Side-chain changes in a nanobody designed against a DUF1491 family protein

The target is a DUF1491 family protein from Rhodospirillales: MDSVSWDEERIASHVWIMAGIRSSNQRGIPAMLRHRGEAMSGLLLLKIALLDGTARAYTQQRDLDGRLGWMGVPRDEALPEPEIEAYLERTLARDPDLWLVEVEDPQGRNPFAETALG

The starting binder is a nanobody (VHH): QVQLVESGGGLVQAGDSLRLSCAASGLTSGIFIMGWFRQAPGREREFVASILWDDGTTYGTDSVKGRFAISRDNAKNTMYLQMNSLKPEDTAVYYCAAGELLGPGKLKAYWGQGTQVTVSS

The site includes target Trp6 in a loop, a helical stretch bearing His14, Val15, Met18, Ala19 and Arg22, the loop residues Arg36 and Met40, and Trp99 on a strand. All structures and outcomes here come from computation, and none has been measured. Numbering runs sequentially along each chain and follows no antibody scheme. Each design is built on and compared with the best so far, called the parent sequence.

Design 1. Does L107F with A109Y make a stronger binder, a weaker binder, or no difference?

Prediction: A much stronger binder. Both changes are in CDR3. Leu107 touches target Trp6 and Val15, whereas Phe107 lies against Ile11, Val15 and Ala19. Ala109 meets only target Trp6, while Tyr109 also reaches Asp7 and Glu8, with a backbone hydrogen bond to the latter. Binder Lys108 gains a salt bridge to that glutamate, though binder Phe32 loses target Met18. The larger rings probably cover more of the surface, but neither can be credited alone. This becomes the parent sequence.

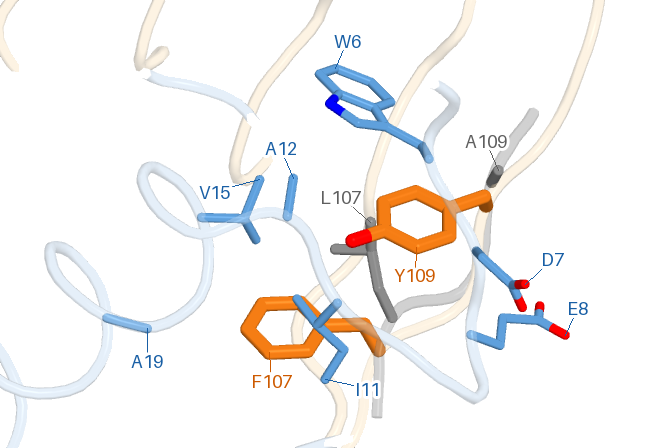
L107F and A109Y, with old side chains in gray, new ones in orange, and target residues including Trp6, Glu8, Ile11 and Val15 in blue. Here and below, any dashes link polar atoms that lie close in one sampled model; the text goes by what most predictions agree on, which may be fewer bonds.

Design 2. Is complex formation favoured or disfavoured by A97S with F107L?

Prediction: Strongly disfavoured. In the parent sequence, CDR3 Ala97 touches target Trp6, and Phe107 covers target Ile11, Val15 and Ala19. The variant cannot be placed reliably, so its contacts are unknown. A hydroxyl beside the tryptophan, reduced hydrophobic coverage, or both may be responsible. Neither change is kept.

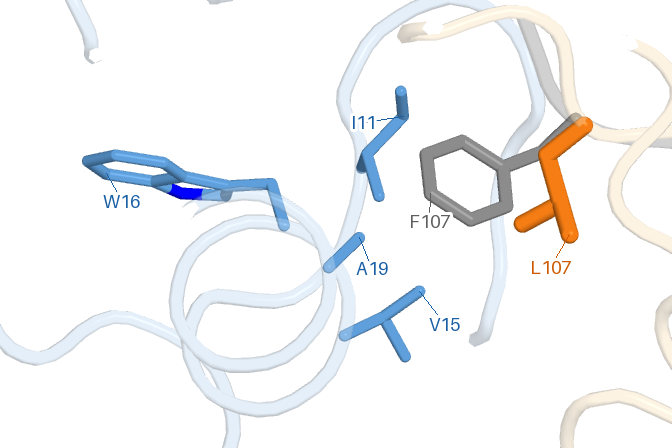
F107L, overlaid on the parent sequence's pose, with target Ile11, Val15, Trp16 and Ala19.

Design 3. Does the nanobody bind better with A98H and F107Y?

Prediction: No, much worse. CDR3 Ala98 only grazes target Trp6, and histidine may be too bulky for its place. Tyr107 adds a hydroxyl to a ring that faces nonpolar target residues. With no dependable model of this complex, both explanations are tentative. The parent sequence stands.

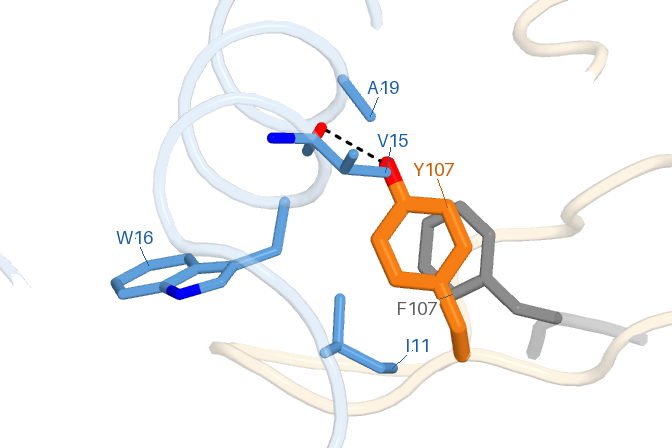
F107Y beside target Ile11, Val15, Trp16 and Ala19.

Design 4. Assume S50E, F107L and K108R are introduced. Is binding expected to drop?

Prediction: Yes, sharply. In the parent sequence, CDR2 Ser50 touches target Trp6 and hydrogen-bonds to His14, Phe107 covers the nonpolar patch, and Lys108 pairs with target Glu8. No trustworthy arrangement emerges for the variant. Arginine preserves the positive charge, while glutamate brings length and charge to a possibly tight spot, but the three effects cannot be separated. All are discarded.

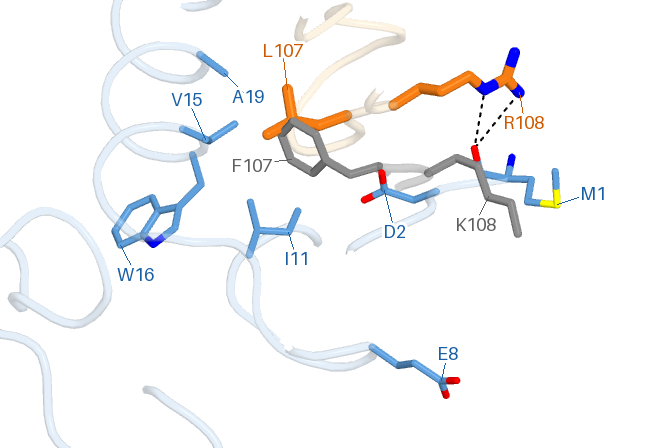
F107L and K108R with target residues including Glu8, Ile11, Val15 and Ala19.

Design 5. In which bin does K106L belong: stronger binder, weaker binder, or no change?

Prediction: Weaker binder, by a wide margin. Neither lysine nor leucine at this CDR3 position makes a lasting contact with the target, so the contacts do not explain the loss. The parent sequence is unchanged.

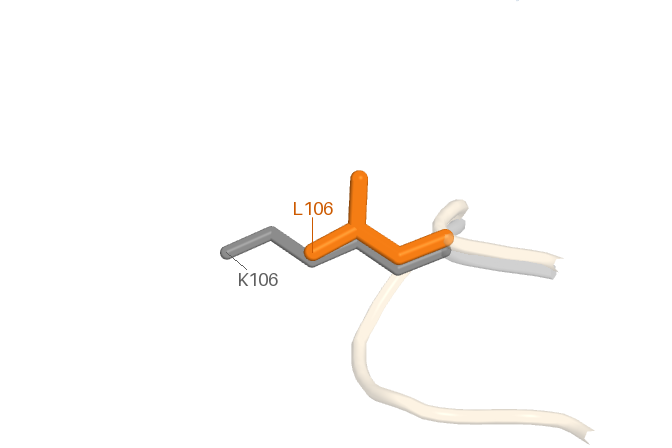
K106L, with no target residue near enough to be drawn.

Design 6. Is complex formation favoured or disfavoured by T58Q?

Prediction: Disfavoured. Threonine and glutamine at this CDR2 position make the same backbone hydrogen bond to target Arg36, leaving no visible cause at the interface. Thr58 stays.

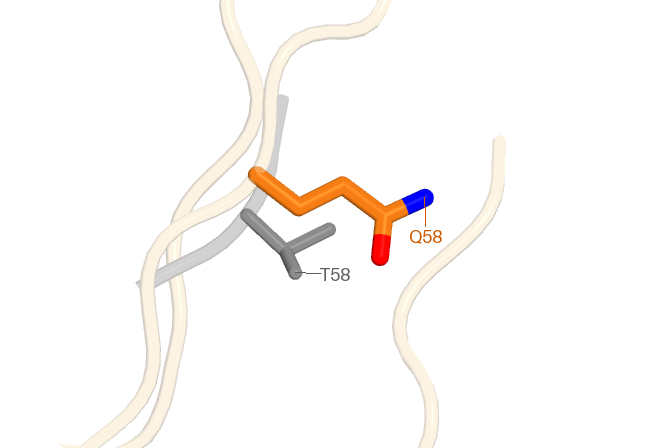
T58Q, with no target residue within drawing range.

Design 7. Does the nanobody bind better with Y59F, K106L and F107L?

Prediction: Yes, better. In CDR2, Phe59 keeps the tyrosine's contacts with target His14, Arg36 and Trp99 and adds Met18, plausibly a good neighbour for a less polar ring. Leu106 still has no stable partner, and Leu107 retains only target Ile11. Elsewhere, binder Leu101 gains target Arg22 and Ser23, and binder Pro104 gains Arg27. The salt bridge and hydrogen bond to target Glu8 disappear, as does binder Phe37's contact with Ser5.

All three changes enter the parent sequence. Y59F is not tested alone, and K106L is harmful by itself in design 5, so the gain may depend on the combination.

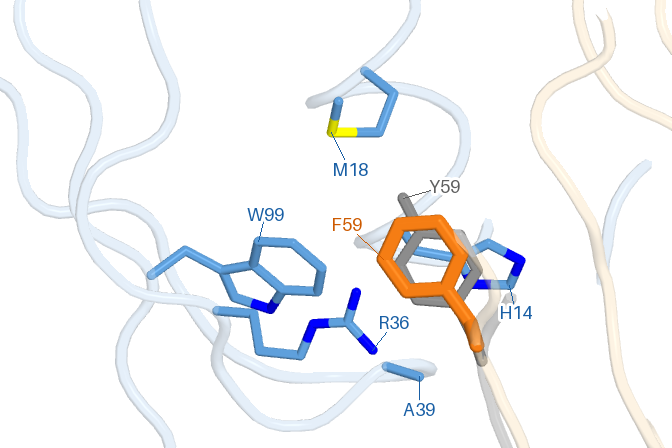
Y59F among target His14, Met18, Arg36, Ala39 and Trp99.

Design 8. Assume L101F and Y109A are introduced. Is binding expected to drop?

Prediction: Yes, steeply. In CDR3, Phe101 keeps target Ala19 and Ser23 but loses the leucine's contact with Arg22. Ala109 still touches target Trp6, but gives up the tyrosine's hydrogen bond to that residue's backbone and its contact with Asp7. Binder Pro104 also leaves target Arg27. Thinner contact across CDR3 probably accounts for the drop, and neither change is kept.

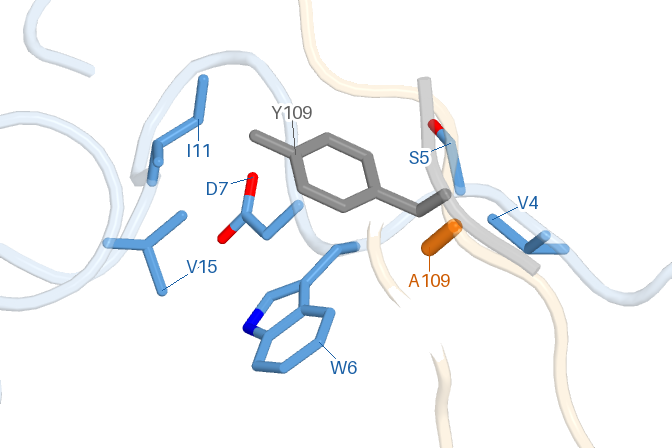
Y109A near target Val4, Ser5, Trp6, Asp7, Ile11 and Val15.

Design 9. Do A97P, A98T and Y109F together give a stronger binder, a weaker binder, or no change?

Prediction: Essentially no change. Like the alanines they replace, Pro97 rests on target Trp6 and Thr98 just brushes it. Phe109 lacks the hydroxyl and loses the hydrogen bond, but adds target Ile11 and Val15. Binder Ile33 and Phe37 gain contacts, while binder Asp54 loses its salt bridge to target Arg22 and Leu101 leaves Ser23. Gains and losses seem to cancel, and the parent sequence stands.

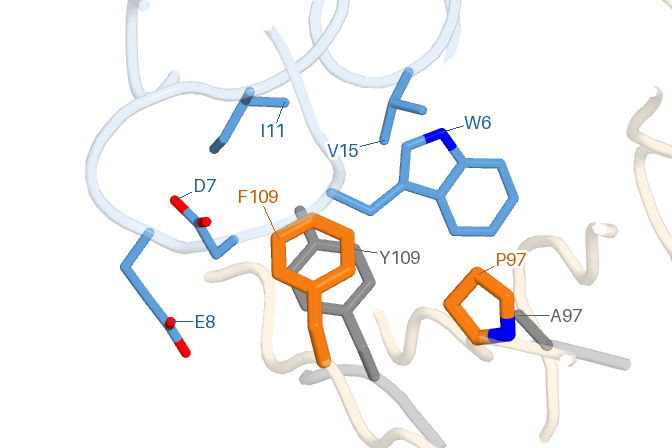
Y109F and A97P with target Trp6, Asp7, Glu8, Ile11 and Val15.

Design 10. Is complex formation favoured or disfavoured by S50M?

Prediction: Strongly disfavoured. Methionine cannot reproduce the serine hydroxyl's hydrogen bond to target His14, and it needs more room beside Trp6. The variant has no reliable bound structure. Together with the glutamate in design 4, this suggests that the position suits a small polar side chain. Ser50 stays.

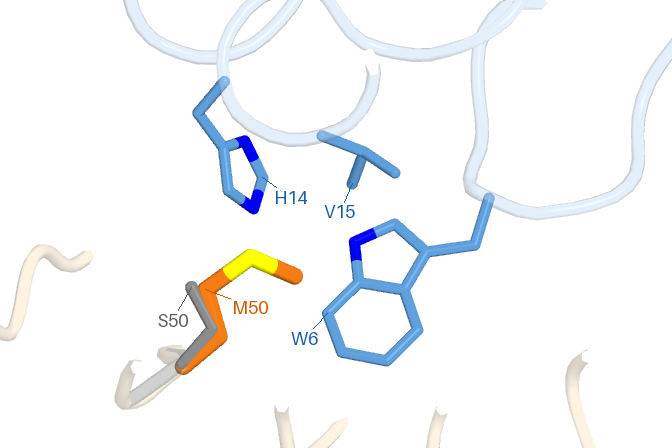
S50M, overlaid on the parent sequence's pose, with target Trp6, His14 and Val15.

Design 11. Does the nanobody bind better with G99V?

Prediction: Yes, better. This CDR3 residue hardly meets the target, skimming Trp6 as glycine and Val15 as valine, but the binder shifts its position. Target Trp6 leaves binder Ile33, Phe37 and Ser50, gaining contact with Leu101 and a backbone-to-backbone hydrogen bond with Gly105. Binder Phe59 also reaches target Ala39. Valine restricts the backbone far more than glycine, so it may act by favouring a different loop shape. G99V joins the parent sequence.

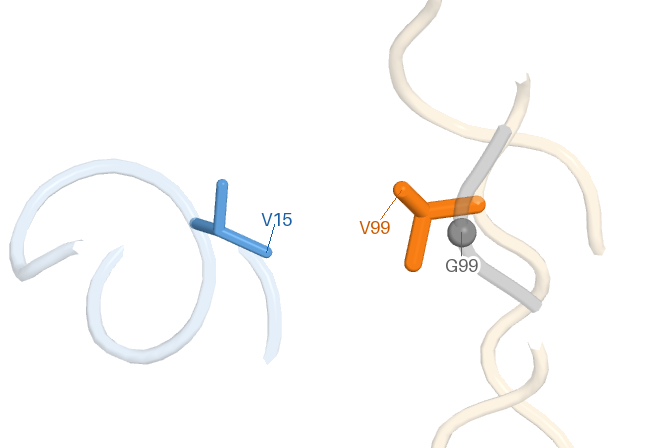
G99V beside target Val15.

Design 12. Assume L107V and Y109F are introduced. Is binding expected to drop?

Prediction: Yes, it drops. The shorter Val107 keeps the leucine's backbone hydrogen bond with target Val4 but no longer reaches Trp6. Phe109 trades the tyrosine's contacts with target Val4 and Ile11 for a backbone bond with Asp2. Binder Ile33 gains target Val15, but Leu101 loses Trp6. The lost nonpolar contact probably outweighs the additions, and neither change is kept.

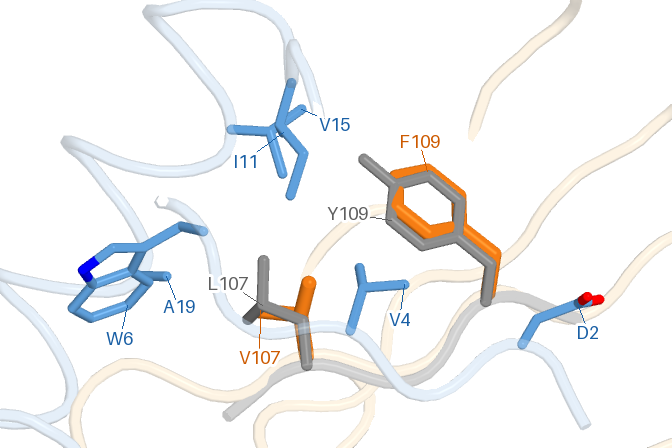
L107V and Y109F with target residues including Asp2, Val4, Trp6 and Ile11.

Design 13. In which bin does F32Y with G105K belong: stronger binder, weaker binder, or no change?

Prediction: A much weaker binder. CDR1 Phe32 lies against target Met18, Ala19 and Arg22, whereas Tyr32 holds no consistent contact. Lys105 touches target Glu114 and Thr115 but lacks the glycine's backbone bond with Trp6. Binder Leu101 and Leu107 both lose that tryptophan. Two parts of the interface suffer at once, so either change could be responsible. Both are discarded.

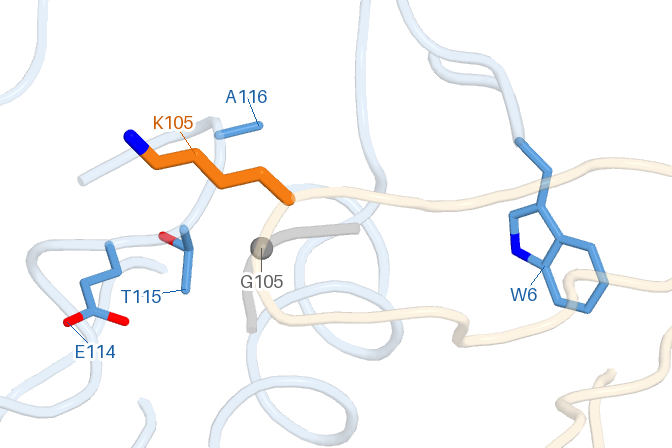
G105K near target Trp6, Glu114, Thr115 and Ala116.

Design 14. Is complex formation favoured or disfavoured by G105F?

Prediction: Disfavoured. The new ring touches target Trp6, Pro111, Phe112 and Glu114, but the backbone bond with Trp6 is gone. Binder Leu101 also loses that tryptophan, and target Ile11 passes from binder Tyr109 to Leu107. The added surface apparently does not repay the disturbance to the loop. Gly105 stays.

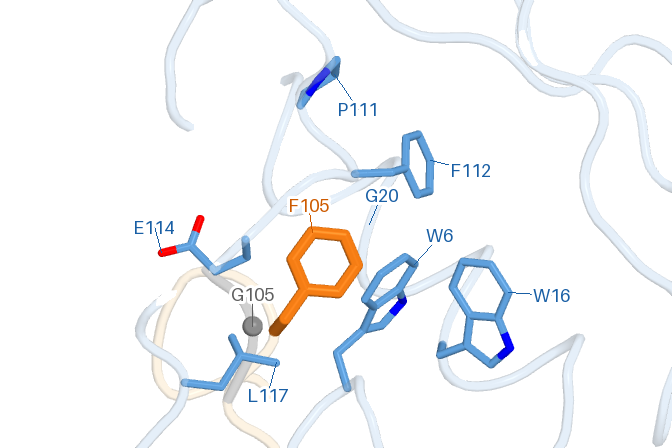
G105F with target residues including Trp6, Pro111, Phe112 and Glu114.

Design 15. Does the nanobody bind better with L106G and Y109A?

Prediction: No, worse. Leu106 touches target Ser3 in the current parent sequence, and glycine loses this contact. Ala109 meets target Trp6 in place of the tyrosine's Val4 and Ile11. The binder shifts and gains contacts with target Val15, but its Ser29 loses a backbone hydrogen bond to Arg22 and its Leu101 leaves Trp6 and Ser23. Trimming both side chains probably loosens the hold on the target's N-terminal segment. Neither change is kept.

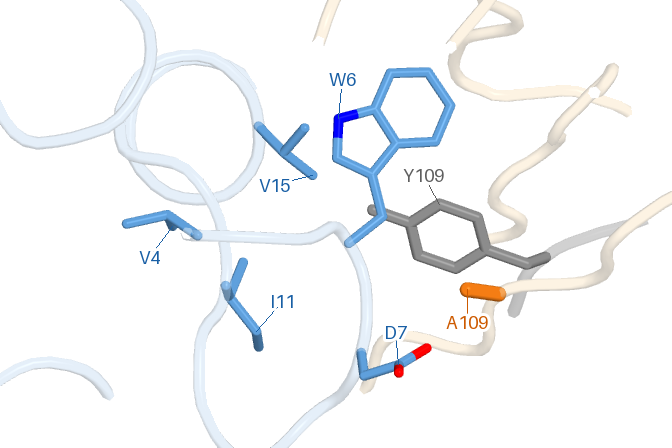
Y109A near target Val4, Trp6, Asp7, Ile11 and Val15.

Design 16. Assume F59Y and L106G are introduced. Is binding expected to drop?

Prediction: Yes, greatly. Tyr59 keeps target His14, Arg36 and Trp99 but loses Ala39, and Gly106 again loses target Ser3. The binder moves, so that target Trp6 meets its Phe37, Val99 and Tyr109 and leaves Leu101. The backbone bonds from binder Gly105 to target Trp6 and from Leu107 to Val4 both vanish. Losing this pairing may explain the size of the drop, though neither change is isolated. The parent sequence stands.

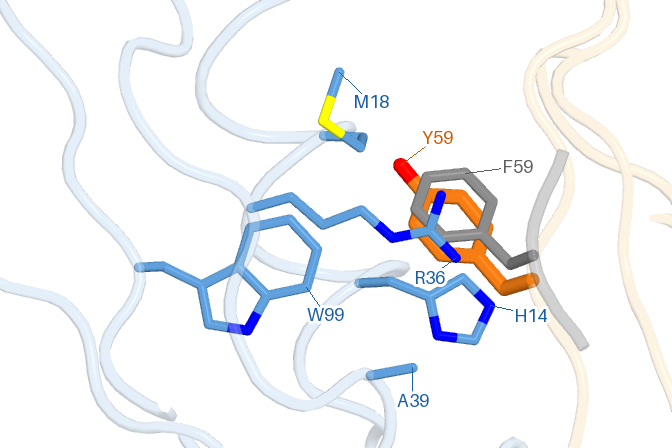
F59Y among target His14, Met18, Arg36, Ala39 and Trp99.

Design 17. Does G105E give a stronger binder, a weaker binder, or no change?

Prediction: A much weaker binder. Glu105 loses the backbone bond with target Trp6 and sits against target Glu114, bringing two negative charges together. Binder Leu101 and Tyr109 lose target Trp6 and Val4, respectively. Repulsion probably adds to the cost of replacing glycine, and the change is discarded.

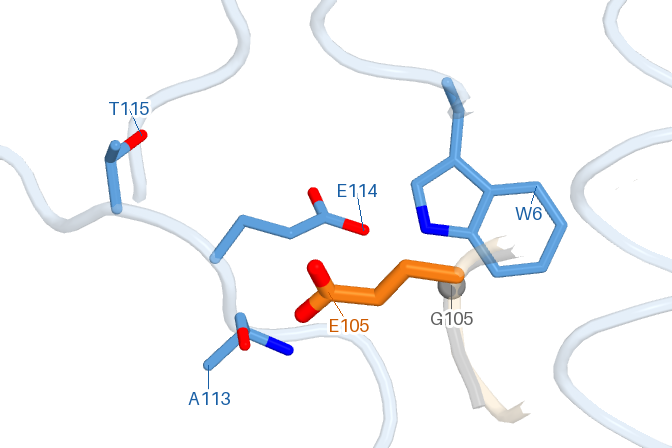
G105E near target Trp6, Ala113, Glu114 and Thr115.

Design 18. Is complex formation favoured or disfavoured by G105S?

Prediction: Disfavoured. Serine preserves the backbone bond with target Trp6 and even adds contact with it, while target Ile11 again passes from binder Tyr109 to Leu107. Loss of that bond therefore cannot explain every result at position 105. More likely, the loop depends on glycine's small size or backbone freedom. Gly105 stays.

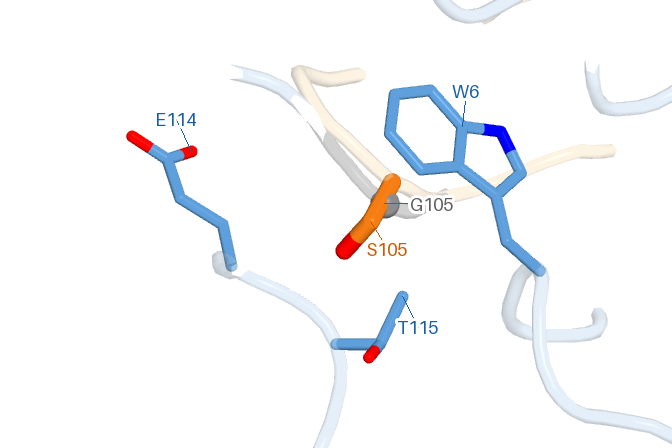
G105S near target Trp6, Glu114 and Thr115.

The best overall is design 11, which is predicted to bind far better than the starting nanobody. It carries Y59F, G99V, K106L and A109Y, with position 107 back at its original leucine.

Its sequence is: QVQLVESGGGLVQAGDSLRLSCAASGLTSGIFIMGWFRQAPGREREFVASILWDDGTTFGTDSVKGRFAISRDNAKNTMYLQMNSLKPEDTAVYYCAAVELLGPGLLKYYWGQGTQVTVSS

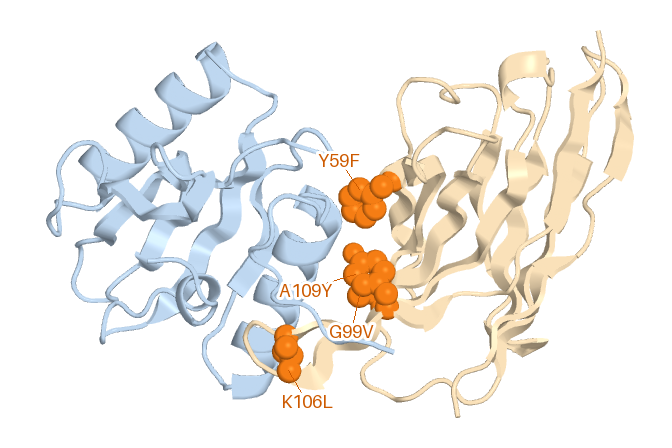
The whole final complex, with the target in pale blue, the binder in pale orange, and side chains that differ from the start as orange spheres.

Against this target, the predictions favour a CDR3 that follows the N-terminal segment, with backbone hydrogen bonds from binder Gly105 to target Trp6 and from binder Leu107 to target Val4. Binder leucines at 101 and 107 supply nonpolar contact with that tryptophan, Leu106 meets target Ser3, and Tyr109 covers target Val4 and Ile11. Valine at binder position 99 appears to support this arrangement indirectly.

Along the target's helix and its neighbours, the favoured design has phenylalanines at binder positions 32 and 59 and a small hydrogen-bonding Ser50 facing target His14. Binder Phe47 and Leu52 add nonpolar contact, and Asp54 forms a salt bridge with target Arg22, though these three are never varied.

The predictions argue against long side chains at binder position 50 and against replacing Gly105, especially with an acidic residue beside target Glu114. Glutamine at binder position 58 is also disfavoured. More tentatively, because these changes come only in combinations, they discourage tyrosine at 32 or 59 and shrinking Leu106, Leu107 or Tyr109 to glycine, valine or alanine, respectively.